# Shaping a minibinder for a bacterial pathogenesis-related protein 1

An arginine sits among glycines on a loop of bacterial pathogenesis-related protein 1, offering a positive charge beside a stretch of lightly shielded backbone. It marks one end of the site addressed by this 72-residue minibinder. Every structure and outcome here came from computer prediction, and none was measured.

Target sequence: MHLIRTVAATALLAAFHAGGAQESATPVVPSQTGSKISQKEAQQALDFQNAKRNDVGAPPLQWSADLAADAQAWAEHLAHDKKCQLEHKTDNSHGENLFGGTGAFYTALSASQSWYSEIKAYNGGDAITPGNAAAIGHYTQMVWKNTQKVGMGQASCGGLRGAMVIVAEYDPHGNVLGEKPY

Starting binder: MKRPKKYEVYLDGELIFRYDRKKGEFEAGLGDFIVKDDKKFKKFKKKAQKIIKKMQKKVLKEIEEEELEELK

Here is the predicted structure of the unmutated complex.
């Protein structure tokens, strides 16, 4: 047995003693998320989005309970007043991603993975243009380097298969036509 | 009734709406954008939104009908 294993364990303990780095490196969703999305679910979605932002060198997002409350109100509007038809808010002060689905248990993570799947259509280094906006616009908002905060909400329309919507609000607004996400 | 397993709708070569009946997922197809006086994009967005609205309504109605058939 090598004495190196004992020294490595001590070094690992010292690295984890800098626990403030662990907290500062991974933004934490507050216990009150601001929406009907649980803290655990919101944290999973935030971690996913921030992992993908890290892949492209974008700073991590912070969770915002105020944005989550806005997202929740819009999700409830879409579910209650629009029968889960997706429609962006007319107030364009925040970036907004929408997800709709039926027949499964959808979560904030599910929505984030669906938005991320648009990376398949993204040619690295491209700006957002009229020609690509439909194919990549959910992905580019999610990884938009100057965006600092996200909040998410969800609502169900009911039924046996349960149609539901999931909304994310981003601040500052990404997806400036003619600009690059990173 | 033999409904397609997937809907994929294109406008001017761009995918603007998809629905996978097996997955049950659908999206608006357009992100939210800050647009500075781009008339071509405003026209595209307006056309796309009309098509997306019709397709979402169609899909949601089909889902409702499928749920009713399952109750029988």

Each step altered the binder and was compared with the working design, the best one up to that point.

## L15Y+F41S

First came L15Y+F41S, which was predicted to hurt binding. The binder's Leu15, on a strand, had only grazed the target, while its helical Phe41 lay against target Pro130, Ala133 and Leu177. Serine would leave that nonpolar patch uncovered, a plausible cause, though the variant had no reliable pose to inspect.

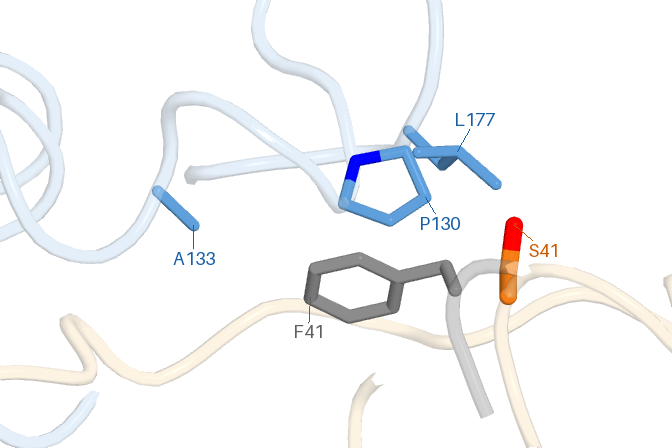
F41S beside target Pro130, Ala133 and Leu177, with the old side chain gray, the new one orange and target residues blue. These views use one predicted model apiece and draw its polar contacts as dashes; only those that persist from model to model count as bonds in the text.

## E25I+F26I

Introduced into the working design, E25I+F26I produced a large predicted gain and was kept. In the binder's loop, Ile25 rested on target Phe99 and Tyr106 as glutamate had, probably a better match for those rings. Ile26 retained the backbone hydrogen bond to target Gly100 but gave up phenylalanine's packing on Leu86, Gly100 and Gly101. Neither substitution was tested alone.

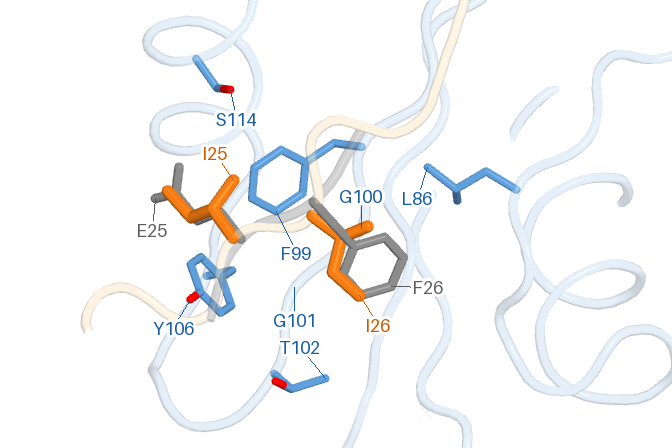
E25I+F26I near target Leu86, Phe99, Gly100 and Tyr106.

## G31D+D32G

Given G31D+D32G, the variant was expected to fall far short of the working design. The binder's loop residue Asp32 had nestled against target His88, Glu96 and His173, with Gly31 just brushing the surface. No dependable pose emerged. Moving the glycine may have disturbed the loop's shape while removing a useful side chain.

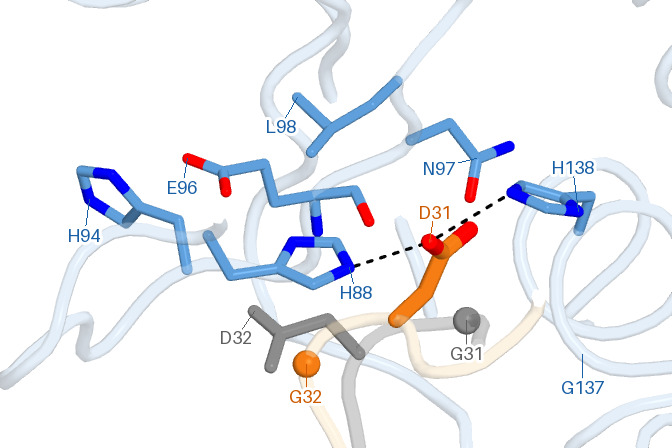
G31D+D32G near target His88, Glu96, Gly137 and His138.

## I25E+I34K

Next, I25E+I34K badly hurt predicted binding, leaving the pose uncertain. The binder's loop residue Ile34 had covered target His173 and Val176 and paired its backbone with Asn175 and Leu177. Lysine would bring charge to that contact, while Glu25 returned charge to the target's aromatic patch. Both could have contributed.

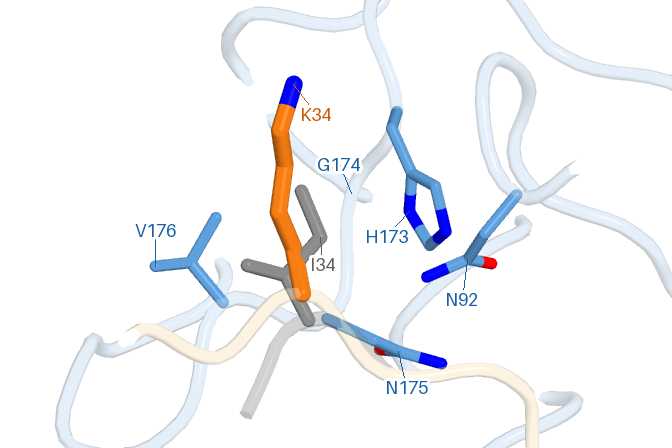
I34K near target His173, Asn175 and Val176.

## G29R+I63F

In the working design, G29R+I63F produced a predicted gain and was carried forward. The binder's loop, previously just skimming target His138 at this position, now hydrogen-bonded through Arg29 to the backbone of Ala135. On the helix, Phe63 extended isoleucine's contact with target Thr102 to Gly103, Arg161 and Gly162. A flat ring plausibly suits this glycine-rich surface, though the credit cannot be divided.

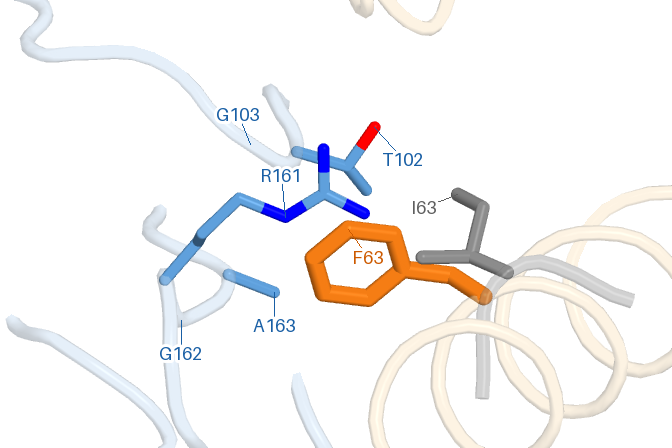
I63F near target Thr102, Gly103, Arg161 and Gly162.

## F33N+K57N

With F33N+K57N, the variant was expected to trail far behind. The binder's loop residue Phe33 had fitted among target Ile128, Ala133, Gly137 and Asn175, and its helical Lys57 lay against Gln85. No trustworthy pose remained, but small, polar asparagine seemed a poor filler for the largely nonpolar recess.

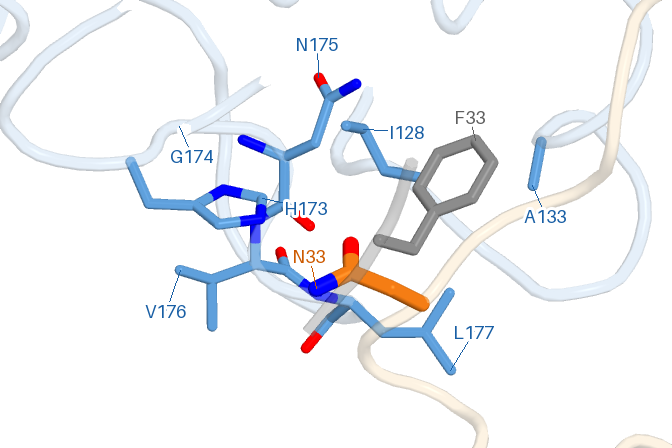
F33N, laid onto the earlier design's pose, near target Ile128, Ala133 and Asn175.

## R29F+F33M

The pair R29F+F33M sharply weakened predicted binding. The binder's Phe29 touched target Ala134 but could not make arginine's hydrogen bond. Met33 reached additional target residues, Thr129, Pro130 and Leu177, while losing Gly137. Touching more residues was not enough, and a flexible chain may have filled the recess less well than a ring.

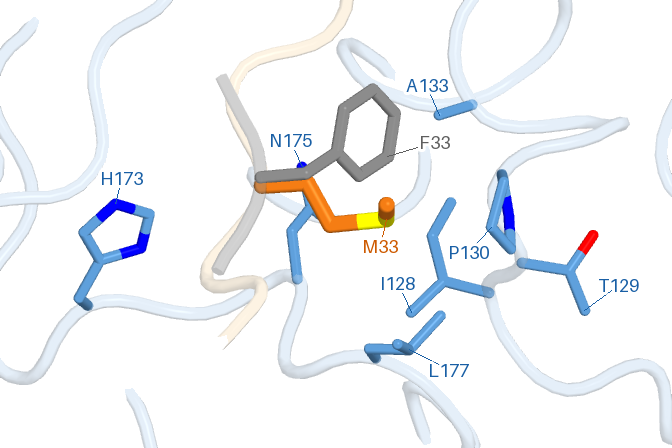
F33M near target Ile128, Thr129, Pro130, Ala133 and Leu177.

## F41I+F63W

Added to the working design, F41I+F63W produced a large predicted loss and no credible pose. Both helix positions stayed hydrophobic but changed shape. Isoleucine may have been too short to span target Pro130, Ala133 and Leu177, or tryptophan too bulky beside Thr102 and Gly162.

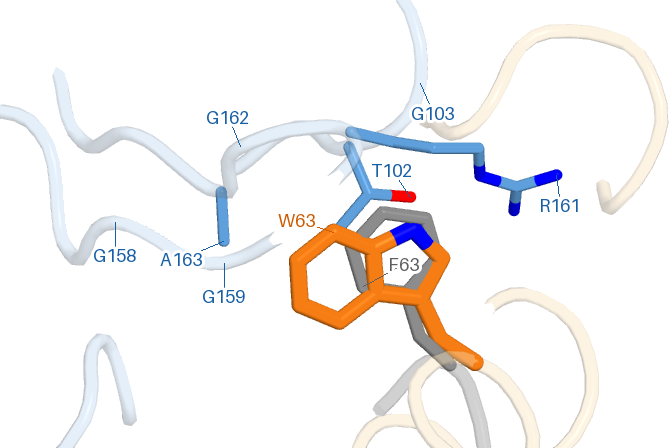
F63W near target Thr102, Gly103, Arg161 and Gly162.

## E14L+Q56E

Given E14L+Q56E, binding was expected to be far weaker. The binder's strand residue Glu14 had made little contact, whereas its helical Gln56 lay against target Gln85 and Leu86 and hydrogen-bonded to the Leu86 backbone. The new pose was unresolved, but glutamate cannot donate a hydrogen bond as glutamine does, which may explain the drop.

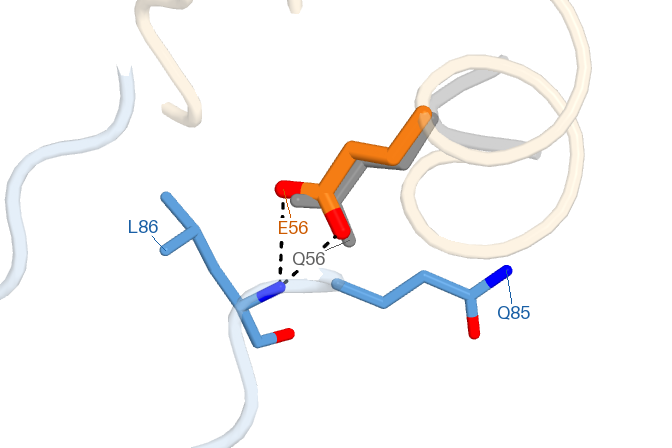
Q56E beside target Gln85 and Leu86.

## E67L

On its own, E67L severely hurt predicted binding, and no pose was convincing. From the binder's helix, Glu67 had hydrogen-bonded to the backbone of target Leu160, Arg161 and Gly162. Leucine's side chain cannot accept hydrogen bonds, so the carboxylate probably anchored this end of the interface.

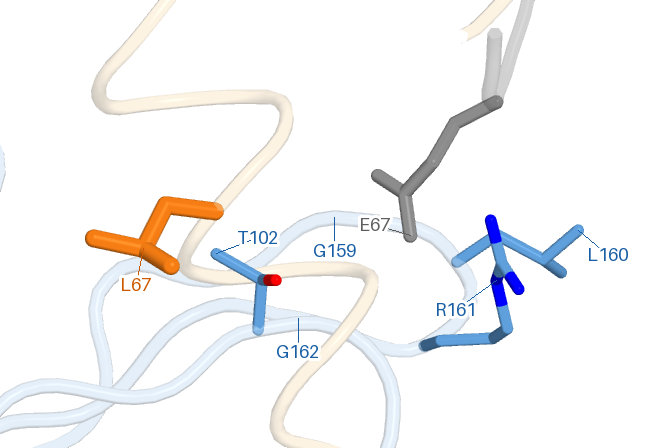
E67L, laid onto the earlier design's pose, near target Leu160, Arg161 and Gly162.

## F41L+L60M

Introducing F41L+L60M produced a large predicted loss. On the binder's helix, Leu41 held on to target Pro130 and Leu177 but missed Ala133, consistent with a need for phenylalanine's breadth. Met60 exchanged leucine's target partners, Cys84 and Gln85, for Thr102 and Ala163. The binder's Glu67 also lost its bond to target Gly162.

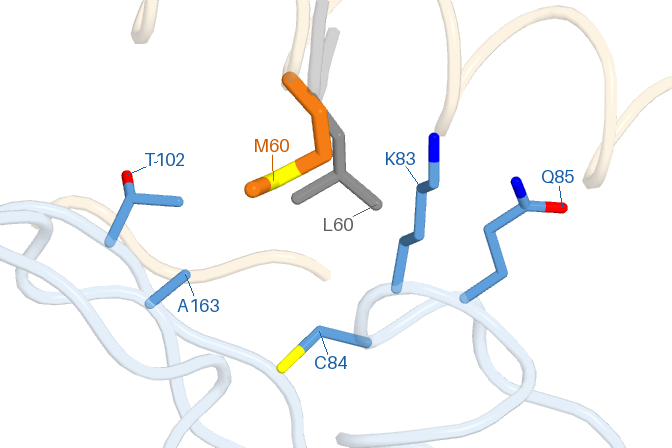
L60M near target Cys84, Gln85, Thr102 and Ala163.

## F33L+Q56I

Carrying F33L+Q56I, the variant was expected to fall far below the working design and lacked a reliable pose. Leucine removed the binder's ring from beside target Ile128, and isoleucine removed the amide that bonded to target Leu86. Hydrophobicity alone apparently could not replace at least one of them.

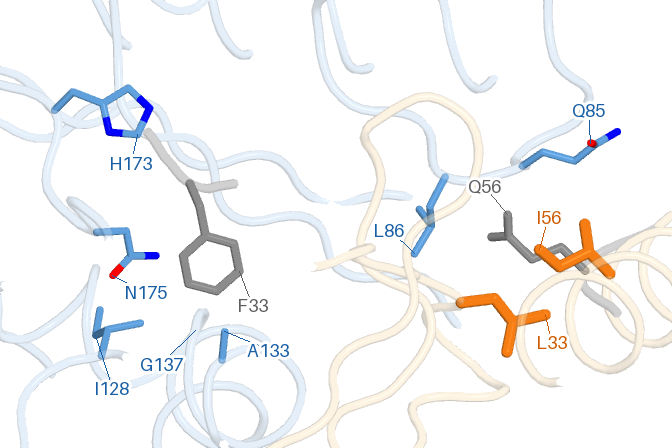
F33L+Q56I, laid onto the earlier design's pose, near target Gln85, Leu86, Ile128 and Ala133.

## R29Y+E67Y

Then came R29Y+E67Y, predicted to hurt binding greatly. The binder's Tyr29 leaned on target Ala134 without the bond to Ala135. Tyr67 hydrogen-bonded to target Arg161 but abandoned glutamate's backbone network, and the binder's Glu70 lost its salt bridge to that arginine. This again suggested that a carboxylate suited position 67.

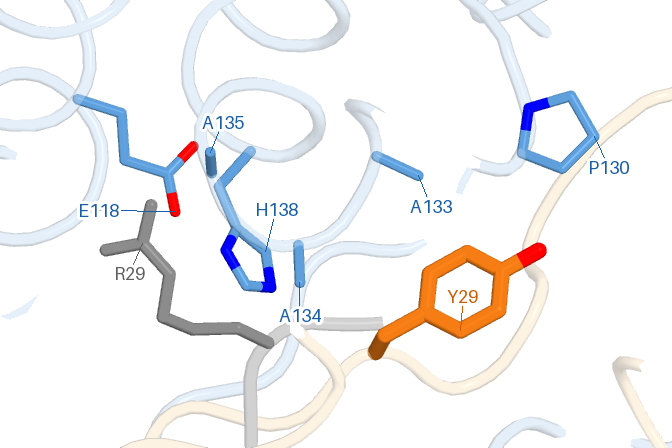
R29Y near target Ala134, Ala135 and His138.

## I34S+K57E

Placed in the working design, I34S+K57E produced a steep predicted loss. The binder's Ser34 kept target His173 and the backbone bond to Asn175, but lost Val176 and the bond to Leu177. Glu57 scarcely reached target Gln85. Isoleucine's branched side chain may have held the backbone pairing in place.

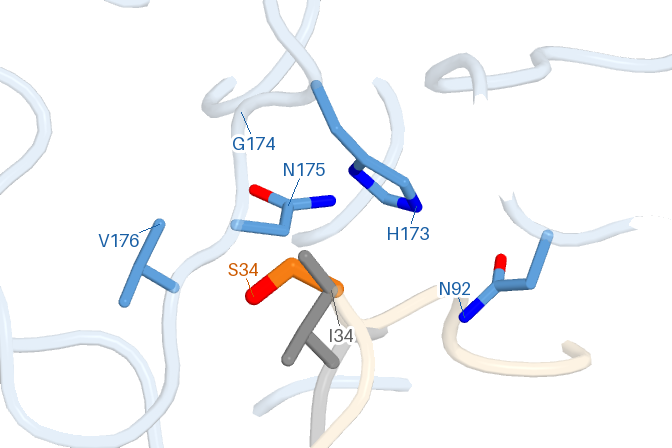
I34S near target His173, Asn175 and Val176.

## A28M

Given A28M, the variant was expected to surpass the working design, and it took its place. Alanine in the binder's loop had only brushed target Leu86 and His138, whereas methionine settled against Leu86 and His88. The longer nonpolar side chain probably filled unused space.

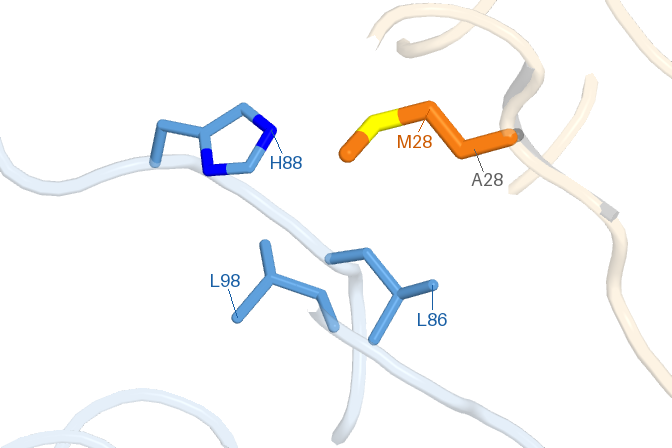
A28M near target Leu86, His88 and Leu98.

## D32N+K45Q

The pair D32N+K45Q helped predicted binding and was kept. The binder's Asp32 had sat near the like charge of target Glu96. Neutral Asn32 retained the hydrogen bond to the Glu96 backbone and added bonds to Asn92 and the His94 backbone. Relief of repulsion is the likeliest explanation, since neither Lys45 nor Gln45 steadily touched the target, though an indirect contribution remains possible.

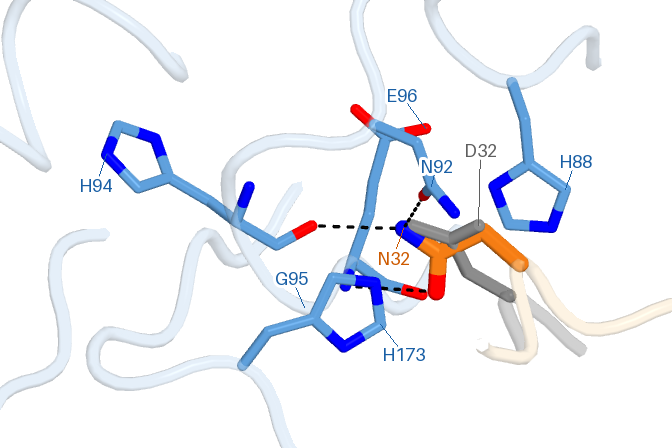
D32N near target His88, Asn92, His94, Glu96 and His173.

## What this target wants

The best design combined E25I+F26I+A28M+G29R+D32N+K45Q+I63F. Its modelled interface was confident, and it was predicted to bind far better than the start.

Final binder: MKRPKKYEVYLDGELIFRYDRKKGIIEMRLGNFIVKDDKKFKKFQKKAQKIIKKMQKKVLKEFEEEELEELK

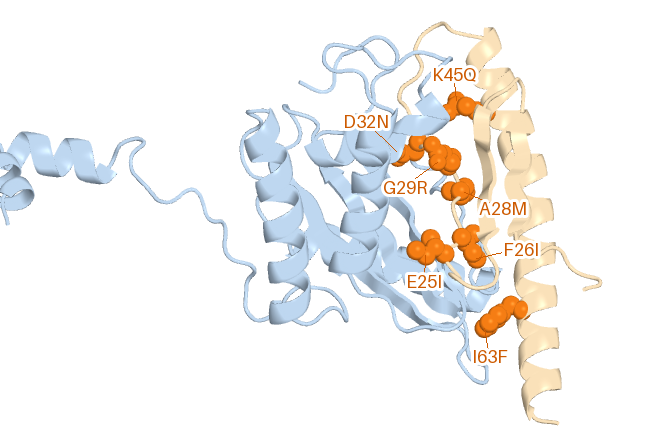
The final complex, with the target pale blue, the binder pale orange and side chains that differ from the start as orange spheres.

Along the binder's loop, the predictions favored isoleucines at 25 and 26 by the target's Phe99 and Gly100, methionine at 28 against Leu86 and His88, arginine at 29, and a neutral amide at 32 beside Glu96. They also favored keeping Phe33 in its recess and Ile34 against Val176.

Along the helix, they favored phenylalanine at 41 and 63, glutamine at 56, and glutamate at 67 facing the backbone around target Arg161. Only positions 28 and 67 were tested alone, so the other preferences remain inferences from pairs.

The predictions argued against shrinking or reshaping the binder's phenylalanines at 33, 41 and 63, putting charge on nonpolar patches, and trading side chains that hydrogen-bond to the target's backbone for hydrophobic bulk.